Minibinder variants against a SpoIIAA-like protein

A tryptophan on a strand marks one end of this site on a SpoIIAA-like protein from Bacteroidota. From there the surface runs across hydrophobic and acidic helix residues to a second tryptophan in a loop. All structures and binding effects here are computed, so however plausible, they remain unmeasured predictions.

Target sequence: MIEIFPENLSSINVKYFLDQSSIESYKKILVIKYIGKYRDGSQGNDDAKYMFAKGELGCKLYDPFGIILDFSQLEYNWGDLIEKVFNIGVESDIHNVVIIGDNCSNSIGTLLNGMNSKLKATDTEWIFDNYSEAKDYLEKKI

Starting binder: NEELERLKAAILEDFSELSDMFDEAEASGSDELFEDFYEYLNSVYEKYKNISDKRLRILFWARFLSFMFGQ

Structure prediction before any mutation:
């Protein structure tokens, strides 16, 4: 029997913050911030698993009405399991929105719009480049 | 939505087949099997490049780019 450490799957740091709806203050909003590099290609599969598991853990521990996935300090270029991370909370019927940063915006834009599109990631209605707009959109859904 | 679930299943099945074809081609070293793989990869691109559902687009493009950049 060998002791294992889930944090060894990924160098990505995960931080949790609790906010609340400005419309109905009892409606808690869980902010999950991912910091670091999602490894390229299949080497990032454990990063996706870790990010997903930590996201679901946050949902189970804090029972939020909505989720903000904060990728503002995430580096992502490509990797096939990233789709799992966008599905955090879906099993529990919890809405999520995403904040992007400079080191993932182009790549996430390609995931949303395809290789040959001039559209940006923020052209998708649940993708934002700032907290205020992400929260405002999410509050109206929860 | 039943239609979205069927589309998701079709995407995953096509990528499972692509993975099997690549593994067979790589194990054999056969130029003909690699040609079959790339032909099928192109057909998968043409089939799914215009998916309307944004979350299914993420699934497709994440998987497709792995075959373009990775192996």
């Amino acid at each position: 029997m060998i002791e294992i450490f889930p944090e060894n799957l990924s160098s990505i740091n995960v931080k949790y913050f609790l906010d609340q709806s400005s419309i109905e203050s009892y409606k808690k909003i869980l902010v999950i911030k991912y910091i670091g590099k999602y490894r390229d290609g299949s080497q990032g599969n454990d990063d996706a698993k870790y990010m997903f598991a930590k996201g679901e853990l946050g949902c189970k521990l804090y029972d939020p009405f909505g989720i903000i996935l904060d990728f503002s300090q995430l580096e992502y270029n490509w990797g096939d399991l990233i789709e799992k991370v966008f599905n955090i909370g879906v099993e529990s019927d919890i809405h999520n929105v995403v904040i992007i940063g400079d080191n993932c915006s182009n790549s996430i834009g390609t995931l949303l719009n395809g290789m040959n599109s001039k559209l940006k990631a923020t052209d998708t209605e649940w993708i934002f480049d700032n907290y205020s707009e992400a929260k405002d959109y999410l509050e109206k859904k929860i | 939505n039943e239609e979205l679930e069927r589309l998701k299943a079709a995407i995953l099945e096509d990528f499972s087949e692509l993975s099997d074809m690549f593994d067979e081609a790589e194990a054999s070293g056969s130029d003909e099997l690699f040609e079959d793989f790339y032909e099928y990869l192109n057909s998968v691109y043409e089939k799914y490049k215009n998916i309307s559902d944004k979350r299914l687009r993420i699934l497709f493009w994440a998987r497709f780019l792995s075959f373009m950049f990775g192996q």

The binder meets the target with its third helix. Each variant is made from, and compared with, the best design so far, called the template. All edits are to the binder.

The first edit is R57->G, removing a helix 3 arginine that lies against target L112 and hydrogen-bonds to its backbone. Predicted binding is improved. G57 only grazes target L111, and binder I58 loses its backbone hydrogen bond to that residue, but binder K54 now bonds to the target's L112 backbone. The long arginine may have been crowding this spot. The variant becomes the template.

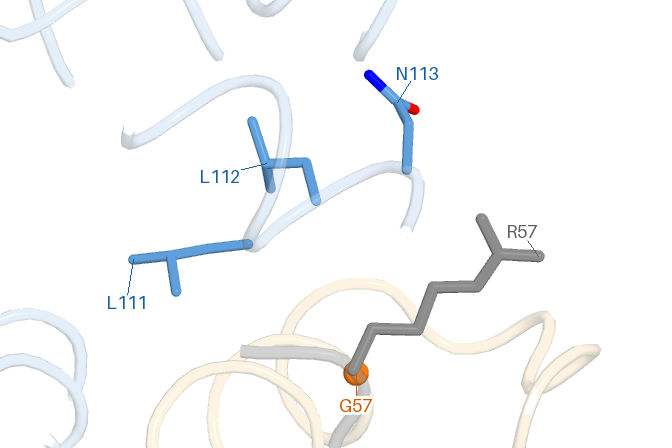
R57->G beside target L111, L112 and N113, with the old side chain gray, the new residue orange and the target blue. In every panel, a dashed line is a polar contact in that particular model; the text counts only contacts that most of the models share.

A62->L enlarges a helix 3 alanine that rests on target D80. Predicted affinity decreases sharply, and the binder can no longer be placed reliably. The helix probably sits too close to the target here to admit a leucine.

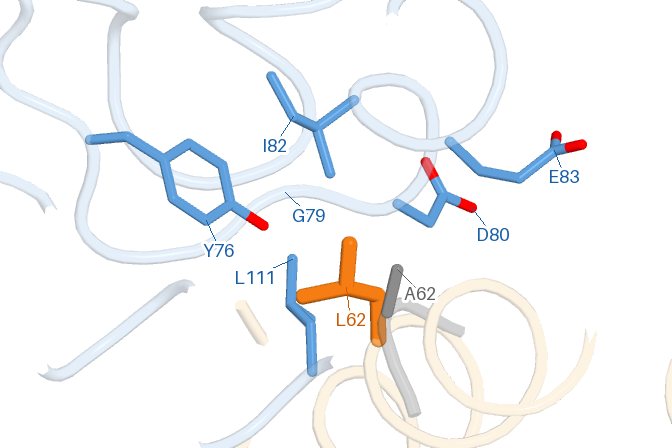
A62->L among target D80, I82, E83 and L111.

R55->Q and R63->Y replace two helix 3 arginines. R55 lies on target W126 and hydrogen-bonds to target N96 and the F86 backbone, while R63 touches target D80. Together the edits are predicted to impair binding severely. No dependable complex emerges. Losing positive charge near an acidic surface may contribute, but neither edit can be singled out.

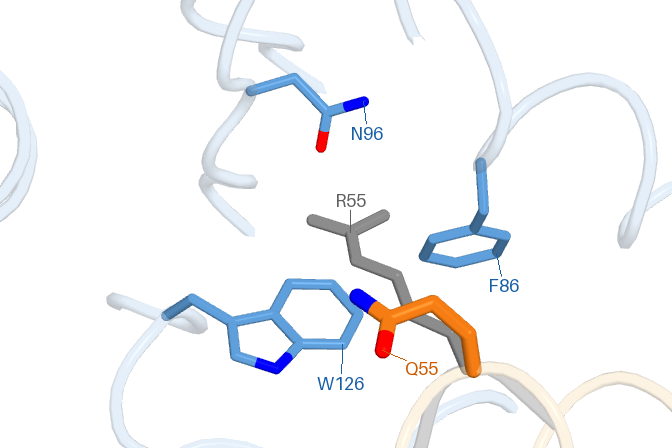
R55->Q with target F86, N96 and W126.

The next variant pairs G57->S, at the glycine grazing target L111, with F69->K, late in helix 3 against target W78. Predicted affinity increases. S57 hydrogen-bonds to the backbone of target L111 and L112, and K69 keeps the W78 contact. Binder I58 regains its backbone bond, and binder Y45 meets target M115 as binder L65 leaves it, while binder R55 loses its bond to target F86. Serine plausibly satisfies exposed backbone without arginine's bulk, though the lysine may share the credit. Both edits enter the template.

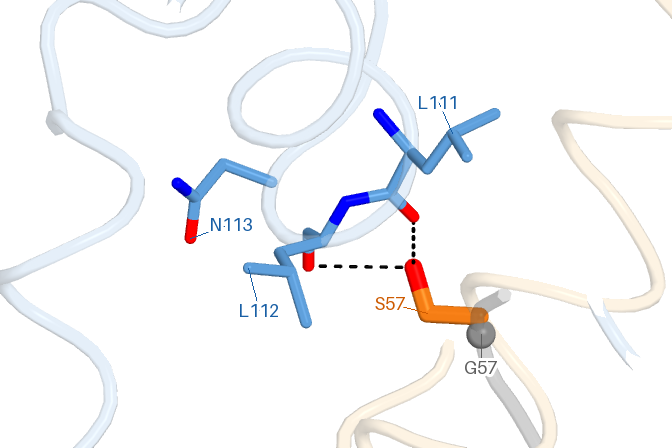
G57->S beside target L111, L112 and N113.

E5->A in helix 1 and Y40->F in helix 2 alter residues with no lasting hold on the target. Predicted binding is essentially unchanged. Both stay out of the interface, and although binder R55 recovers its bond to the target's F86 backbone, the template is kept.

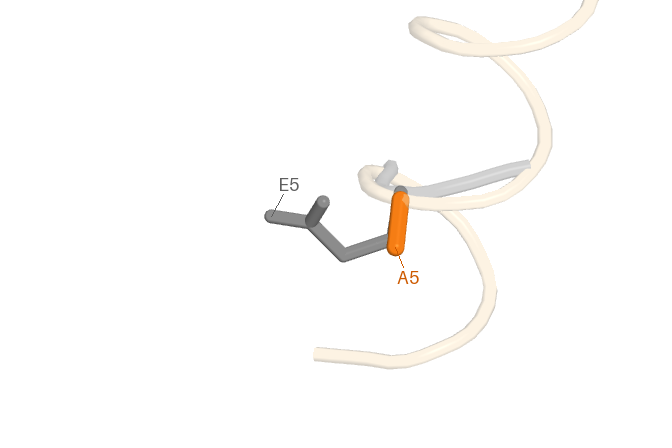
E5->A, with no target residue near enough to draw.

In the middle of helix 3, L59->A and R63->N shorten the side chains that lean on target E83 and D80, respectively. Predicted binding is greatly reduced, leaving no trustworthy arrangement to inspect. The acidic patch may need cover from one or both of the longer side chains.

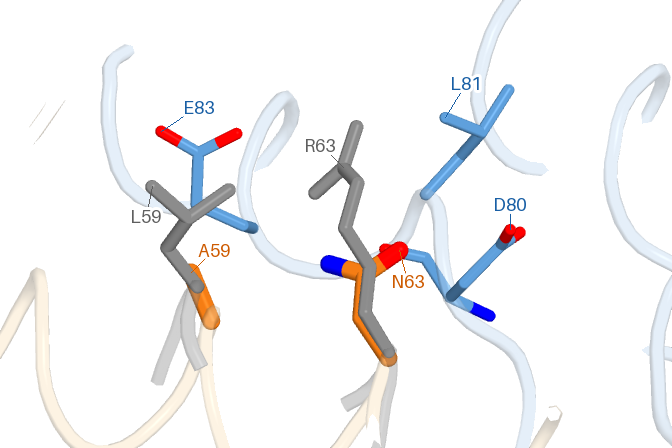
L59->A and R63->N facing target D80, L81 and E83.

K54->I comes with L59->H. Early in helix 3, K54 touches target L112, T124 and W126 and hydrogen-bonds to N113 and the L112 backbone; L59 rests on target E83. The pair is predicted to impair binding strongly. I54 keeps only W126, and binder R55 loses both target N96 and W126. Target E83 gains a hydrogen bond from H59 and salt bridges from binder K8 and R63, which apparently cannot make up for those losses.

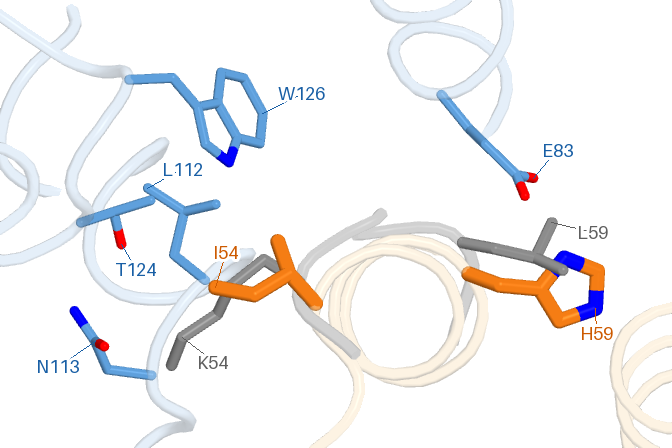
K54->I and L59->H with target E83, L112, N113, T124 and W126.

I58->V and W61->L trim the hydrophobic face of helix 3. I58 nestles among target E83, F86, L111 and L112, and W61 covers target L111, G114 and M115. A large decrease in predicted affinity follows, with no well-defined binding mode. Although both replacements are nonpolar, one or both probably leave too much of this surface unfilled.

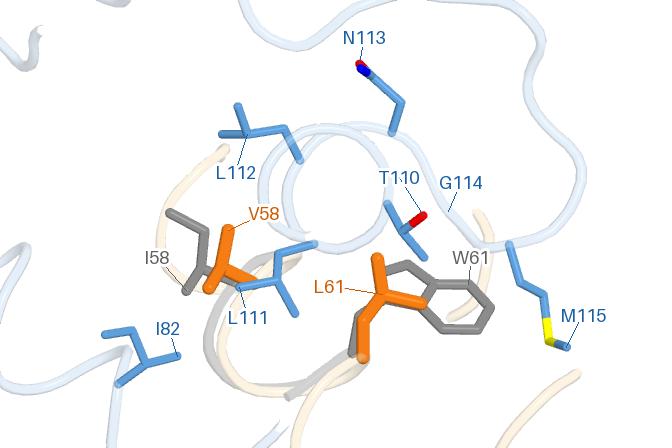
I58->V and W61->L against target L111, L112, G114 and M115.

S28->T changes a helix 1 residue outside the interface, and S66->N a helix 3 serine that touches target W78 and bonds to the D80 backbone. Predicted affinity stays about level. N66 contacts both target residues and hydrogen-bonds to D80, so one small polar side chain seems able to stand in for another. Neither edit is carried forward.

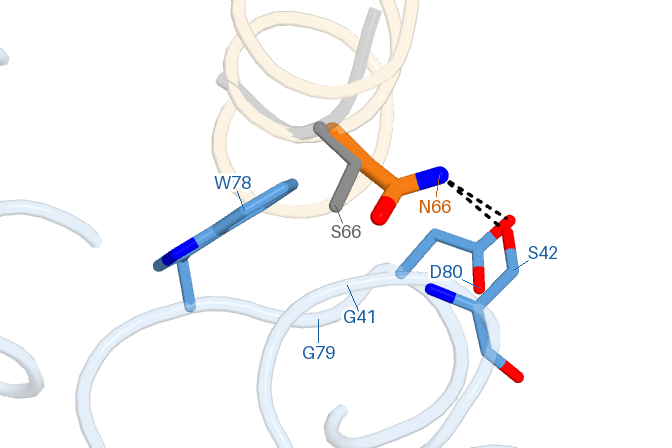
S66->N near target W78, G79 and D80.

Q71->N shortens the binder's C-terminal residue, which has no regular partner on the target. Predicted binding is much the same. N71 makes a backbone hydrogen bond to target S42, and binder R55 again reaches the target's F86 backbone. A bond from a presumably mobile chain end may be worth little. The template stands.

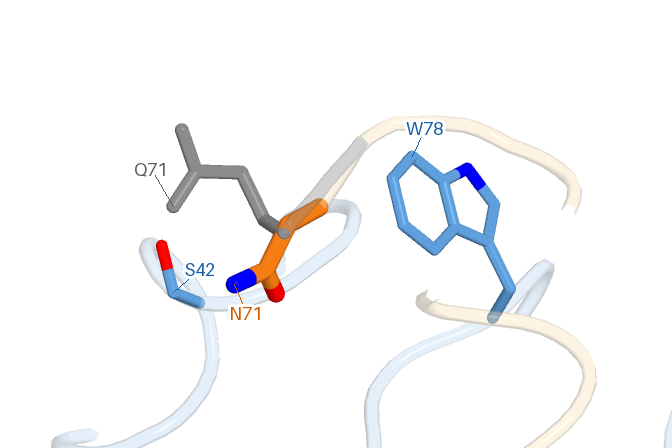
Q71->N with target S42 and W78.

R55->V removes the arginine held by target N96 and W126, while Q71->F puts a ring on the free terminus. Predicted affinity decreases steeply, and the binder's position becomes uncertain. Valine has neither arginine's reach nor its side-chain hydrogen bonds, making it the likelier cause, though the phenylalanine is not tested alone.

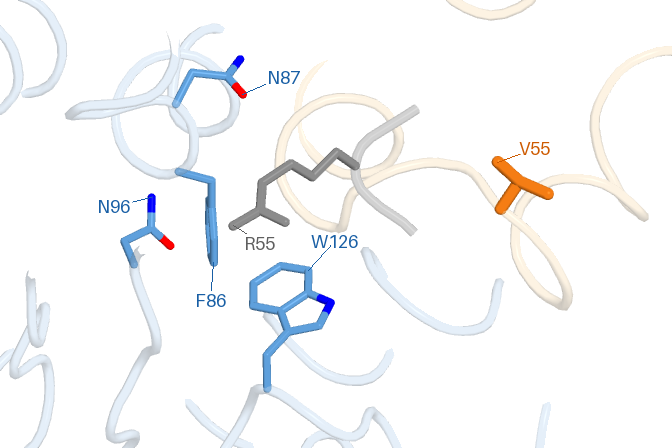
R55->V among target F86, N87, N96 and W126.

S16->G falls in helix 1, at a serine that does not engage the target. There is no appreciable change in predicted binding, and the edit is dropped. G16 is equally uninvolved. The bond from binder R55 to the target's F86 backbone reappears, so it seems to come and go with little consequence.

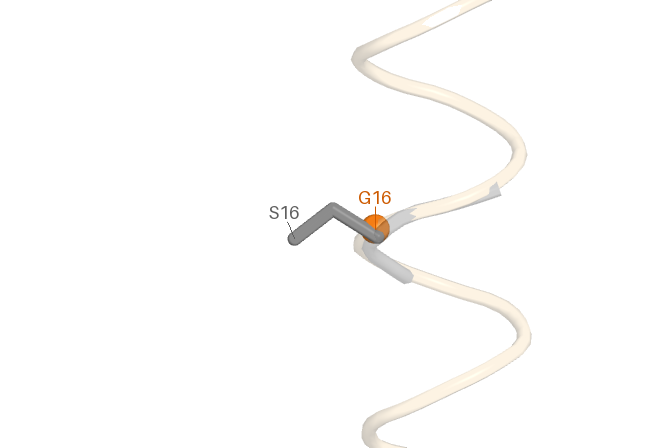
S16->G, with no target residue in drawing range.

R55->I and A62->T introduce beta-branched side chains, the first where arginine meets target N96 and W126, the second where alanine meets target D80. Predicted binding is heavily reduced. With no credible complex to examine, the reasons are inferred: isoleucine cannot replace the bond to N96, and threonine may crowd position 62 as leucine seemed to.

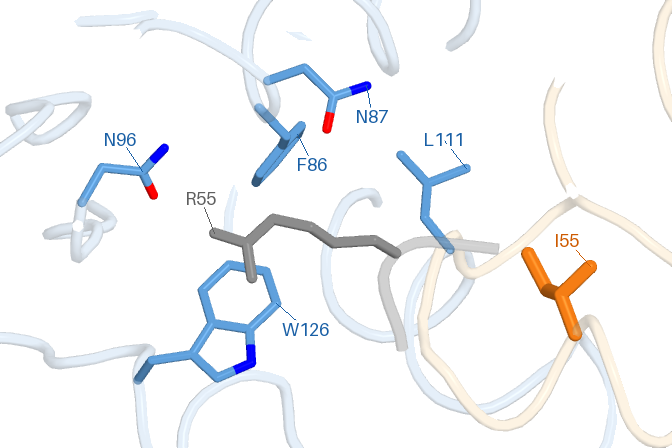
R55->I with target F86, N96, L111 and W126.

S28->T now appears alone, at the helix 1 serine outside the interface. Predicted affinity holds roughly steady, and T28 finds no target partner. This suggests that S66->N was also near neutral in the earlier pair. The template keeps its serine.

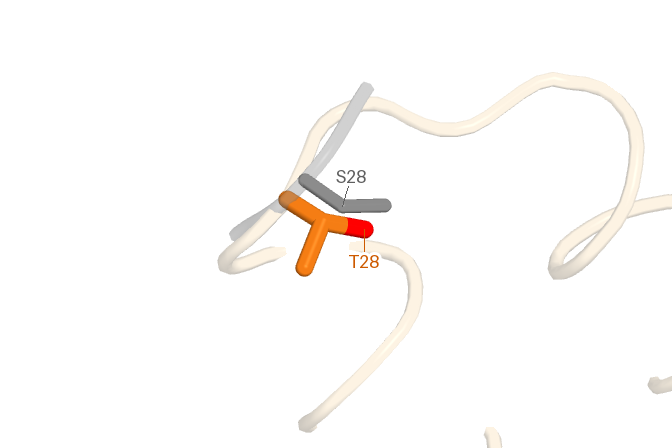
S28->T, with no target residue close by.

R55->K changes the cation beside target N96 and W126, and S57->V replaces the serine bonded to the backbone of target L111 and L112. The combination is predicted to impair binding greatly, and it yields no settled placement. Lysine lacks arginine's flat, hydrogen-bonding head, while valine adds bulk and has no hydroxyl. Either could be responsible.

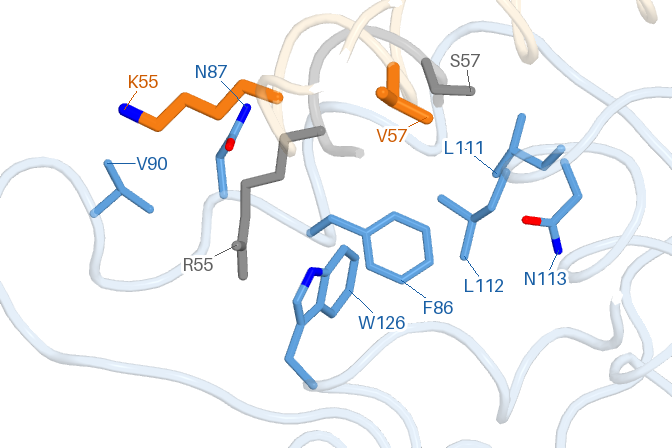
R55->K and S57->V near target F86, L111, L112 and W126.

S57->G removes that same backbone-binding serine, and A62->P replaces the alanine against target D80. Predicted affinity decreases by a wide margin, with no reliable view of the contacts. Since an earlier template carried G57, suspicion falls on proline, which lacks a backbone NH and would probably distort helix 3.

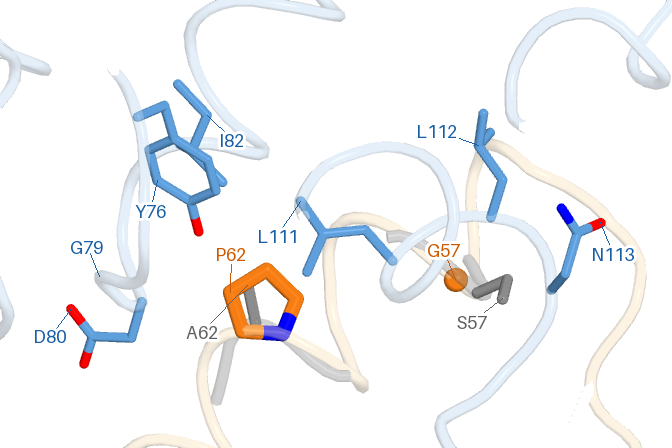
S57->G and A62->P with target D80, I82, L111 and L112.

K54->W swaps an aromatic ring for the lysine that contacts target L112, N113, T124 and W126. Predicted binding is reduced. W54 settles against target F86 and W126 without the lysine's hydrogen bonds, and binder R55 loses target N96 and W126, as it did alongside I54. A hydrophobic residue here may compete with the arginine for W126. Binder R63 gains a salt bridge to target E83 and binder L65 touches target T110, but the edit is not kept.

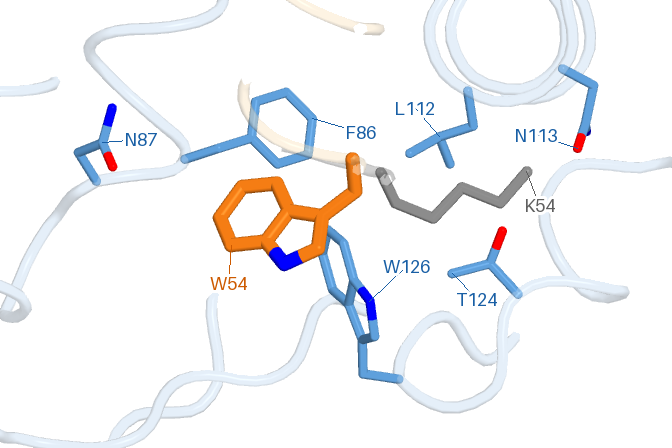
K54->W among target F86, L112, N113, T124 and W126.

The best design overall carries R57->S, reached by way of glycine, and F69->K. Its predicted binding is greatly improved over the start, and its interface is modelled with confidence.

Final binder: NEELERLKAAILEDFSELSDMFDEAEASGSDELFEDFYEYLNSVYEKYKNISDKRLSILFWARFLSFMKGQ

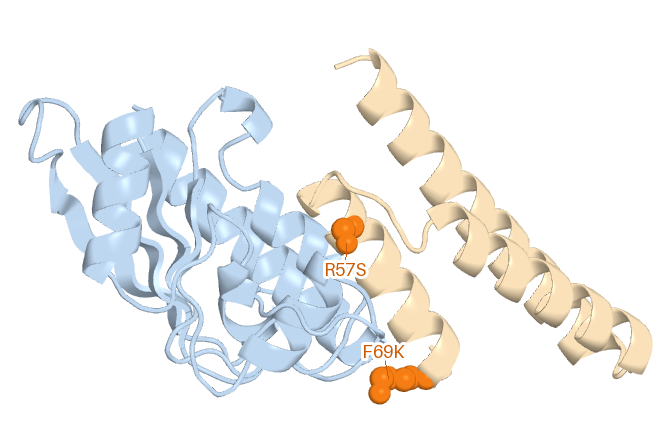
The final complex, with the target pale blue, the binder pale orange and side chains that differ from the start as orange spheres.

For this target, the predictions favor an unbroken helix with a hydrophobic center and polar flanks. Binder I58 and W61 cover the surface around target F86, L111 and M115, while binder L59 and R63 lie over target E83 and D80; each pair is shortened only jointly, at a large predicted cost. Position 54 favors lysine, bonding to target L112 and N113, and position 55 arginine, reaching target N96 and W126, although R55 is never edited alone. Position 57 favors a small residue, with serine able to bond to the target's backbone, and position 62 favors alanine. Near target W78 there is more latitude, with serine or asparagine at 66 and lysine accepted at 69.

The predictions argue against bulk or proline at 62, hydrophobic residues at 54 or 55, and trading the contacts around target W126 for salt bridges to E83. The edits tried away from the interface make little predicted difference.